The target was the MPN domain-containing protein from Bacillaceae.

Target sequence: MFRELRVPLNPDAGAAAAVNQKFDFYNKNVVYINRSVLNEIINHCREDLPYEACGLLSGQHGRNEMMWKIRSTEKSPTSFAMDMKQVSAALSGMKKLSQTMTGMYHSHPSAAPLPSRDDIRNFHDPAAAYFIISFANRKTSVKCFKIIDHKAFQVKFEVIR

Starting minibinder sequence: MSSEKSVLLFNLARFIAKVEKALPRFEGKIKNDEGRERFEQLLKLYKEMQSYYNEIKSSPDSDEIFEEAIQIFSNVKKVIKELIRIELE

Backbone model:
């Protein structure tokens, strides 16, 4: 069941219809993530507290089957930057395994599990699952989004295996 | 657009935005010629990053895209590190 983030802010009728059609196309299937991968993500993000952590996800058939830890070159509780050498190495590793990038993640040590406005504006892969891991209020929470035409839609994800 | 290009553009855009937000702070804390020189170098690199972002967005994928991005990130981080050092002295 989707909430406020699934409805674009102040859409006109034509623009809203076009975005919803793209959302339906890119979200035909449930987002799947392997239990071991979700655990690895949470552990990585917890280890990097109080700083934001980040990484990439890969697999086949759109499933999130592997995690690629990426060092943030920032030590910041409210910002991250991916180490580009590690991004390049991860993408090469995905290719060698005949996998594609299926998602990405980053953490919010103190903020809610919601993407920032800049995240939404600058993310250009509508097929990718965007996971945010939050430790706000001393709770671990994980939400997943699809970002389509500069709008974020919270999507359901299922843990498998 | 490929996932590789999407990740590169996303990471670059976040970095550009961070530098942009920090520019007024560094400008306001310039106290000597060394600091001014480094700030002007940062401005030049910031404009180059914006130009590079647009070039990548309109270009086909290549392995050279990542090498160029790594170099730009390295140069900017080096200048920011120098500015922080001067600011603390």
């Amino acid at each position: 069941m989707f909430r406020e983030l699934r409805v674009p802010l102040n859409p006109d009728a034509g623009a809203a219809a076009a975005v919803n059609q793209k959302f339906d196309f890119y979200n035909k299937n449930v987002v799947y993530i392997n239990r071991s991968v979700l655990n690895e993500i949470i552990n990585h993000c917890r280890e990097d507290l109080p700083y934001e952590a980040c990484g990439l996800l890969s697999g086949q058939h759109g499933r999130n089957e592997m995690m690629w830890k990426i060092r943030s070159t920032e030590k910041s509780p409210t910002s991250f930057a991916m180490d580009m050498k590690q991004v390049s190495a991860a993408l090469s590793g995905m290719k060698k395994l005949s996998q594609t990038m299926t998602g990405m993640y980053h953490s919010h040590p103190s903020a809610a599990p919601l993407p920032s406005r800049d995240d939404i504006r600058n993310f250009h892969d509508p097929a990718a699952a965007y996971f945010i891991i939050s430790f706000a209020n001393r709770k671990t929470s994980v939400k997943c989004f699809k970002i389509i035409d500069h709008k974020a839609f919270q999507v359901k994800f299922e843990v498998i295996r | 657009m490929s996932s590789e290009k999407s990740v590169l553009l996303f990471n670059l855009a976040r970095f550009i935005a961070k530098v942009e937000k920090a520019l007024p702070r560094f400008e306001g804390k310039i106290k000597n010629d060394e600091g001014r020189e480094r700030f002007e170098q940062l401005l030049k690199l910031y404009k180059e990053m914006q130009s590079y972002y647009n070039e990548i967005k309109s270009s086909p994928d290549s392995d050279e895209i990542f090498e160029e991005a790594i170099q730009i990130f390295s140069n900017v981080k080096k200048v920011i590190k120098e500015l922080i050092r001067i600011e603390l002295e």

All structures and binding outcomes described here were predicted by computation rather than measured.

## Mutant 1: A13G

A13, in the binder's first helix, rested against target N122. With A13G, binding was expected to increase relative to the starting design. Glycine only grazed N122, but binder Y53 gained a hydrogen bond to it and binder R14 reached target D118. Removing the methyl group may have let the helix settle closer. This mutant became the working design.

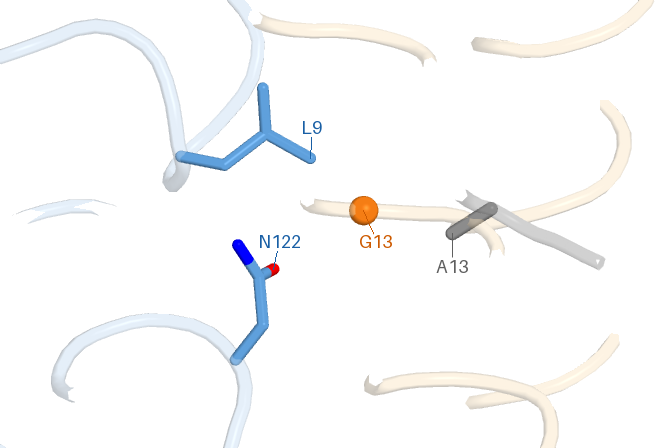
A13G near target N122, with the old side chain in gray, the new one in orange and target residues in blue. These views use one predicted model apiece and draw its polar contacts as dashes; only those that persist from model to model count as bonds in the text.

## Mutant 2: G13T+S51N

G13 lightly touched target N122, while S51, in the second helix, had no lasting contact. Evaluated together, the substitutions gave a far looser predicted binder than the working design. Threonine hydrogen-bonded to N122, but the binder shifted and its F10 lost target D119 and Y130. A branched side chain probably crowded the site, although S51N, still out of contact, was not tested separately.

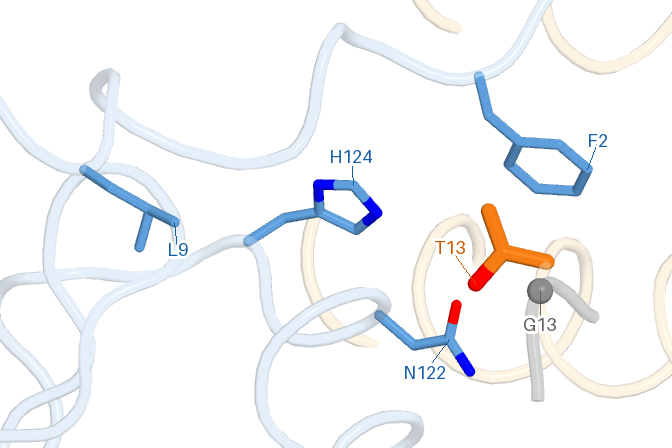
G13T beside target N122 and H124.

## Mutant 3: S6V+K18R+I30Y

In the first helix, S6 grazed target H124 and D125 and K18 formed a salt bridge with target E74; loop residue I30 made no contact. This mutant showed enhanced predicted binding. V6 lay against target F123 and D125, R18 kept the bridge and added target S79, and Y30 stayed clear of the interface. Better nonpolar packing and arginine's reach were both plausible causes. All three substitutions were carried forward.

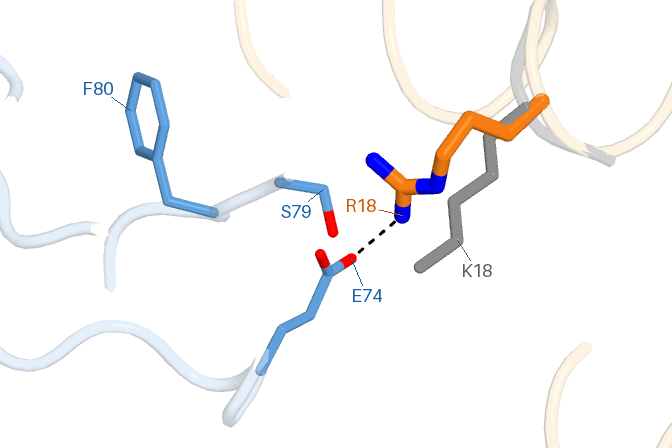
K18R with target E74, S79 and F80.

## Mutant 4: L9F

Binder L9 leaned against target H124. L9F gave a worse predicted binder. Phenylalanine only brushed N122 and H124, and binder Y53 lost its hydrogen bond to H124, suggesting that the rigid ring fitted this loop less well than leucine.

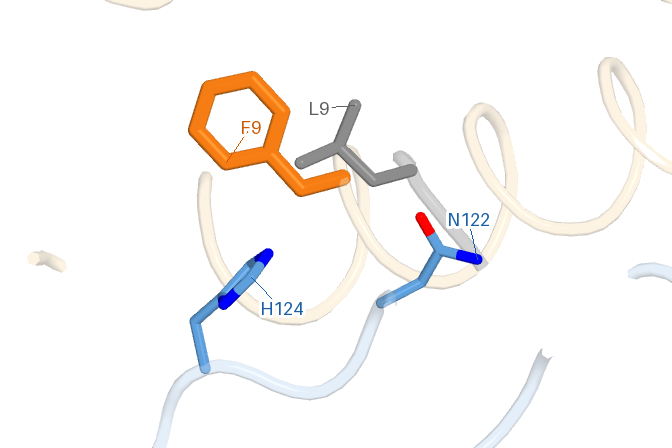
L9F near target N122 and H124.

## Mutant 5: V6Y

Binder V6 contacted target F123 and D125. Once V6Y was introduced, binding was expected to decrease relative to the working design. Tyrosine kept D125 but exchanged F123 for H124, which binder M1 no longer touched. The ring was probably too large for the space valine occupied.

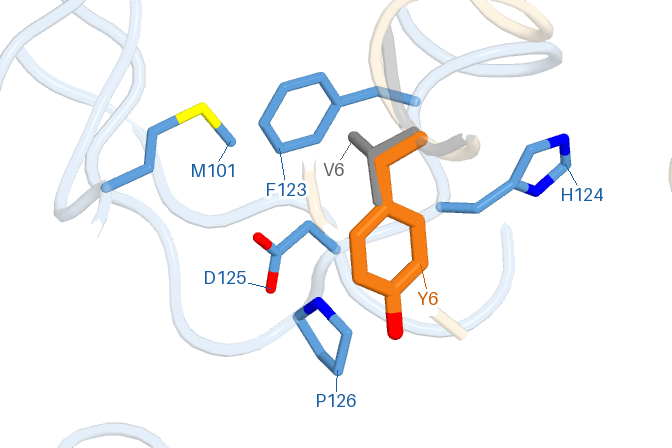
V6Y beside target F123, H124 and D125.

## Mutant 6: F15A+A17R+K77V

Binder F15 grazed target E74, A17 rested on target D118, and K77, in the third helix, brushed target T73. The combination was predicted to bind more loosely than the working design. R17 retained D118, whereas A15 and V77 lost touch with the target. Trimming these two peripheral side chains may have removed some support.

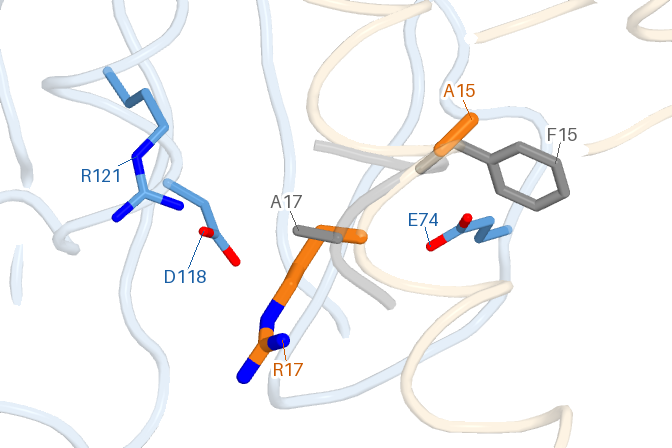
A17R and F15A with target E74, D118 and R121.

## Mutant 7: F15H+Y53L+K57R

Binder F15 lay at the fringe of target E74; in the second helix, Y53 hydrogen-bonded to target N122 and H124, and K57 skimmed H124. Predicted binding was greatly diminished in this mutant. H15 grazed target A81 and R57 still skimmed H124, but L53 left the interface. Losing the tyrosine's hydrogen bonds, which a leucine side chain cannot form, was the likeliest cause, though it was not isolated.

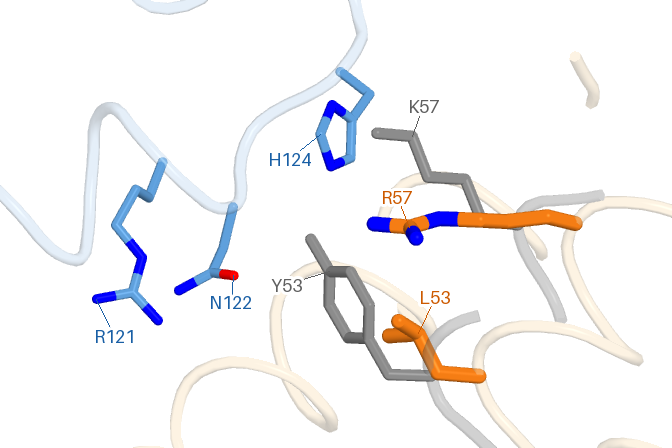
Y53L and K57R near target N122 and H124.

## Mutant 8: E4T+V6A+K77S

Binder E4 hydrogen-bonded to target S88 and lay against L91, V6 met target F123 and D125, and K77 brushed target T73. E4T+V6A+K77S made a much worse predicted binder. T4 and A6 kept only faint contacts with L91 and D125, respectively, and S77 had none. Shortening three side chains at once probably left the interface underfilled.

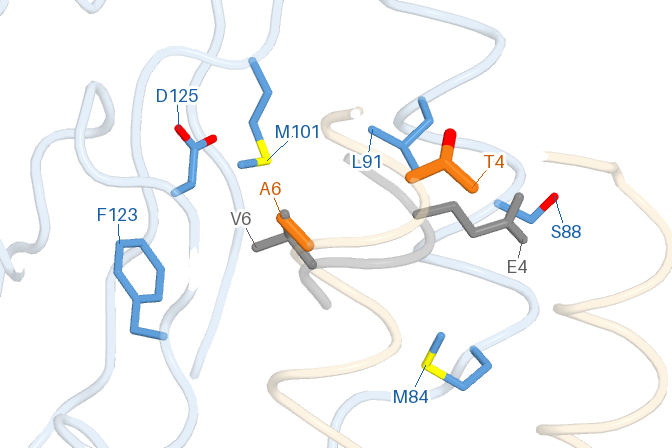
V6A and E4T with target S88, L91, F123 and D125.

## Mutant 9: A17R

Here A17, which rested on target D118, was substituted alone. With A17R, binding was expected to stay level with the working design, and the substitution was not kept. Arginine touched D118 without forming a salt bridge. Its neutrality pointed to F15A, K77V or both as the source of the loss in mutant 6.

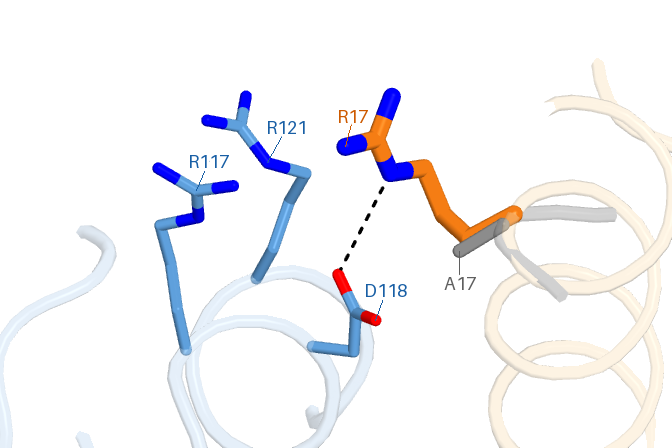
A17R near target R117, D118 and R121.

## Mutant 10: N11Q+R14G+E89Q

Binder N11 touched target A81 and M82 and hydrogen-bonded to the M82 backbone. R14 contacted target F80 and D118, hydrogen-bonded to the F80 backbone and formed a salt bridge with D119; the C-terminal E89 made no contact. The resulting binder was predicted to be looser than the working design. Q11 preserved the backbone bond and Q89 remained uninvolved, but G14 surrendered all of arginine's interactions and merely grazed target N122, making it the probable cause.

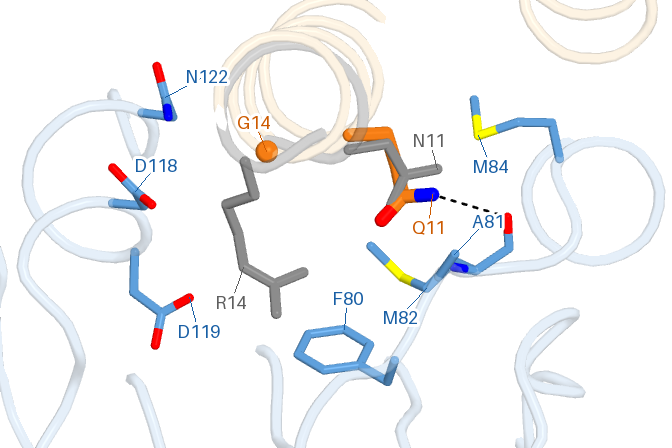
N11Q and R14G with target F80, M82, D118 and D119.

## Mutant 11: K21Q

Binder K21 formed a salt bridge with target D118. In the K21Q mutant, predicted binding was preserved, and lysine was retained. Glutamine made no lasting contact, so the bridge apparently contributed little, as is common for charge pairs exposed to water.

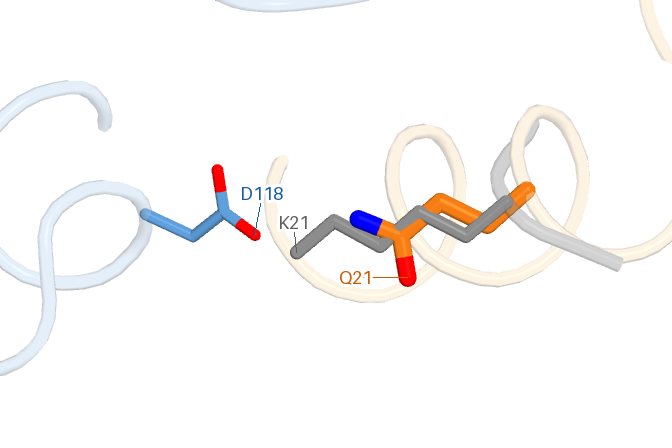
K21Q near target D118.

## Mutant 12: K57E

Binder K57 skimmed target H124. K57E brought no appreciable change in predicted binding and was not adopted. Glutamate made the same faint contact, suggesting that charge mattered little here.

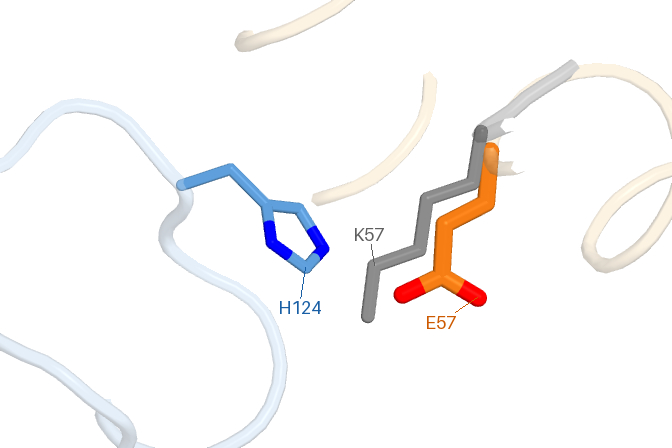
K57E near target H124.

## Mutant 13: N11M+I80K

Binder N11 contacted target A81 and M82, including the backbone hydrogen bond, while I80, in the third helix, had no target partner. With N11M+I80K, binding was expected to fall below that of the working design. M11 lost the bond but spread across target F80, A81, M82 and M84, and K80 gained a hydrogen bond to target T73 and a salt bridge with E74. These gains did not explain the decline; the lost bond or disturbed packing within the binder might have.

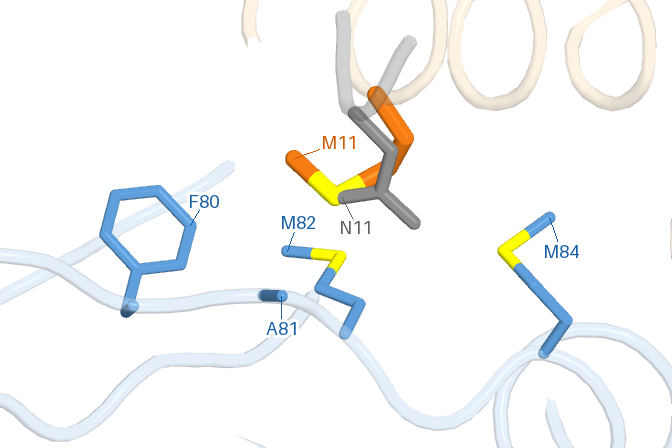
N11M with target F80, A81, M82 and M84.

## Mutant 14: K21E

This substitution reversed the charge of K21, the salt-bridge partner of target D118. The resulting binder was predicted to be about as tight as the working design, which stayed unchanged. E21 placed a negative charge near D118 without evident penalty, reinforcing the inference that this position contributed little.

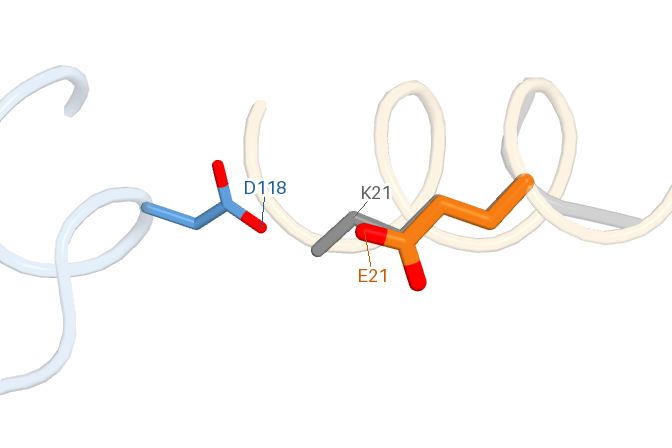
K21E near target D118.

## Mutant 15: L9M+K77H

Binder L9 lay against target H124, and K77 brushed target T73. This mutant showed diminished predicted binding. M9 kept H124, H77 lost contact, and elsewhere binder E4 lost its hydrogen bond to target S88. Methionine's flexibility or the loss of lysine's reach could have been responsible.

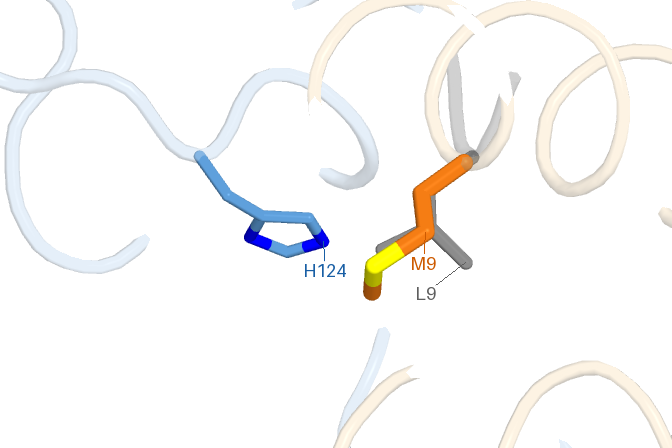
L9M beside target H124.

## Mutant 16: E4Y+F10H

Binder E4 met target S88 and L91, while F10 sat among target F80, M104, D119, N122, F123 and Y130. E4Y+F10H yielded a better predicted binder. Y4 gave up the S88 hydrogen bond but covered the nonpolar M84 and L91. H10 touched fewer residues, keeping N122, F123 and Y130, yet it hydrogen-bonded to Y130 and its backbone bonded to that of N122. Either substitution may have suited its surroundings better, and both entered the working design.

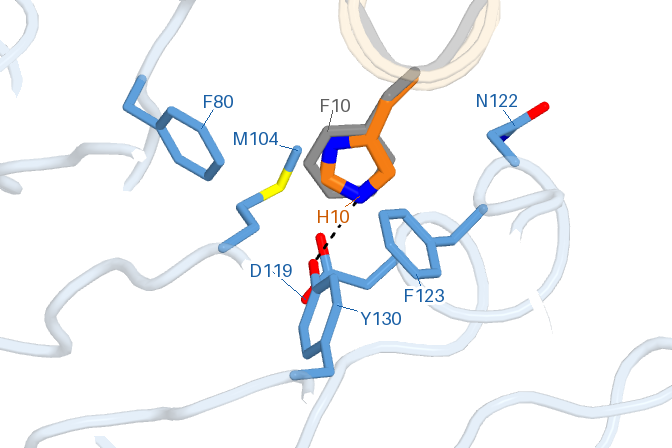
F10H among target F80, M104, D119, N122, F123 and Y130.

## Mutant 17: N11M

Binder N11, still touching target A81 and bonded to the M82 backbone, was now substituted alone. With N11M, binding was expected to remain level with the working design, so asparagine was kept. Methionine contacted target F80, A81 and M82, perhaps offsetting the lost bond. This implicated I80K in mutant 13, although the background had since changed.

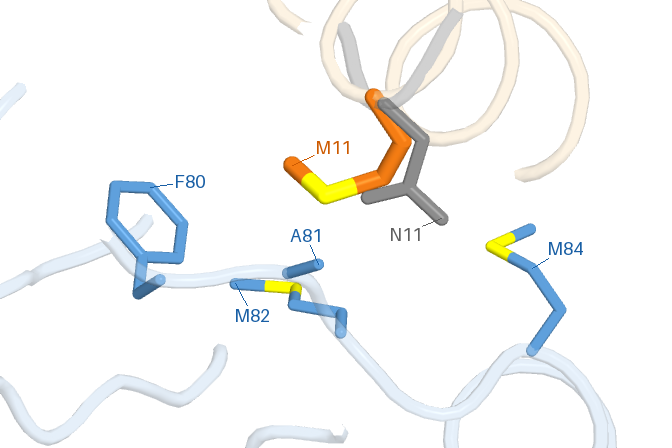
N11M with target F80, A81, M82 and M84, the old binder laid onto the new pose.

## Mutant 18: Y4R+Y53E

Binder Y4 covered target M84 and L91, and Y53 lay against target N122 and hydrogen-bonded to it and H124. Together, the substitutions gave a far looser predicted binder than the working design. R4 kept only L91, E53 scarcely reached N122, and binder R14 lost packing against target D118 and D119. Both tyrosines may have mattered, though the result echoed the earlier large loss when Y53 was replaced.

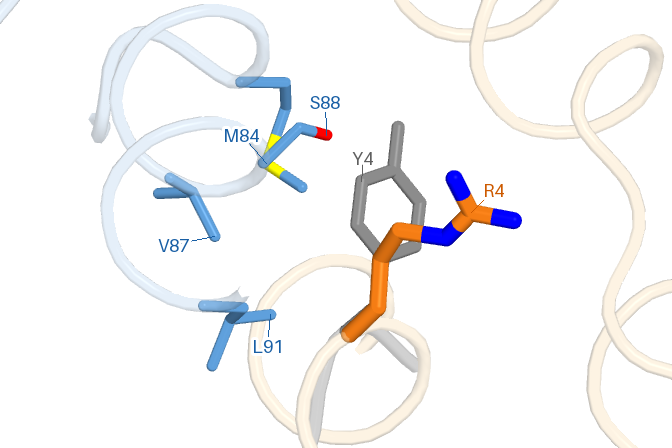
Y4R with target M84, V87, S88 and L91.

## The resulting design and the target's preferences

The best design was mutant 16, carrying E4Y+S6V+F10H+A13G+K18R+I30Y. It was predicted to bind far better than the starting design, with a confidently modelled interface.

Final sequence: MSSYKVVLLHNLGRFIARVEKALPRFEGKYKNDEGRERFEQLLKLYKEMQSYYNEIKSSPDSDEIFEEAIQIFSNVKKVIKELIRIELE

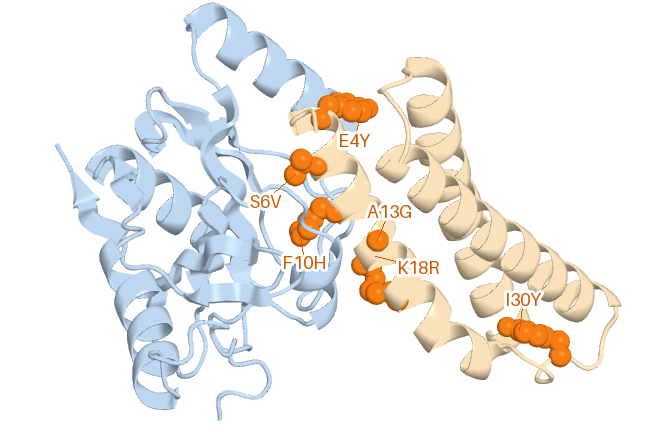
The final complex, with the target in pale blue, the binder in pale orange and side chains that differ from the start as orange spheres.

The predictions favored an interface carried by the binder's first helix. Binder Y4, V7 and L8 supplied nonpolar surface to the target patch formed by M82, M84, V87, L91 and M101. Along the target loop from N122 to D125, they favored a compact valine at binder position 6, leucine at 9 and glycine at 13. Polar anchoring came from binder H10 to target N122 and Y130, R14 to F80 and D119, R18 to E74, and the second helix's Y53 to N122 and H124. Most of these preferences were inferred from combined substitutions.

Binder position 11 accepted asparagine or methionine, and positions 17, 21 and 57 tolerated changes of charge. The predictions argued against aromatic rings at 6 and 9 and, less directly, against added bulk at 13 or replacing R14 or Y53. Mutants that altered F15, K77 or I80 also had weaker predicted binding, although none of those substitutions was tested alone.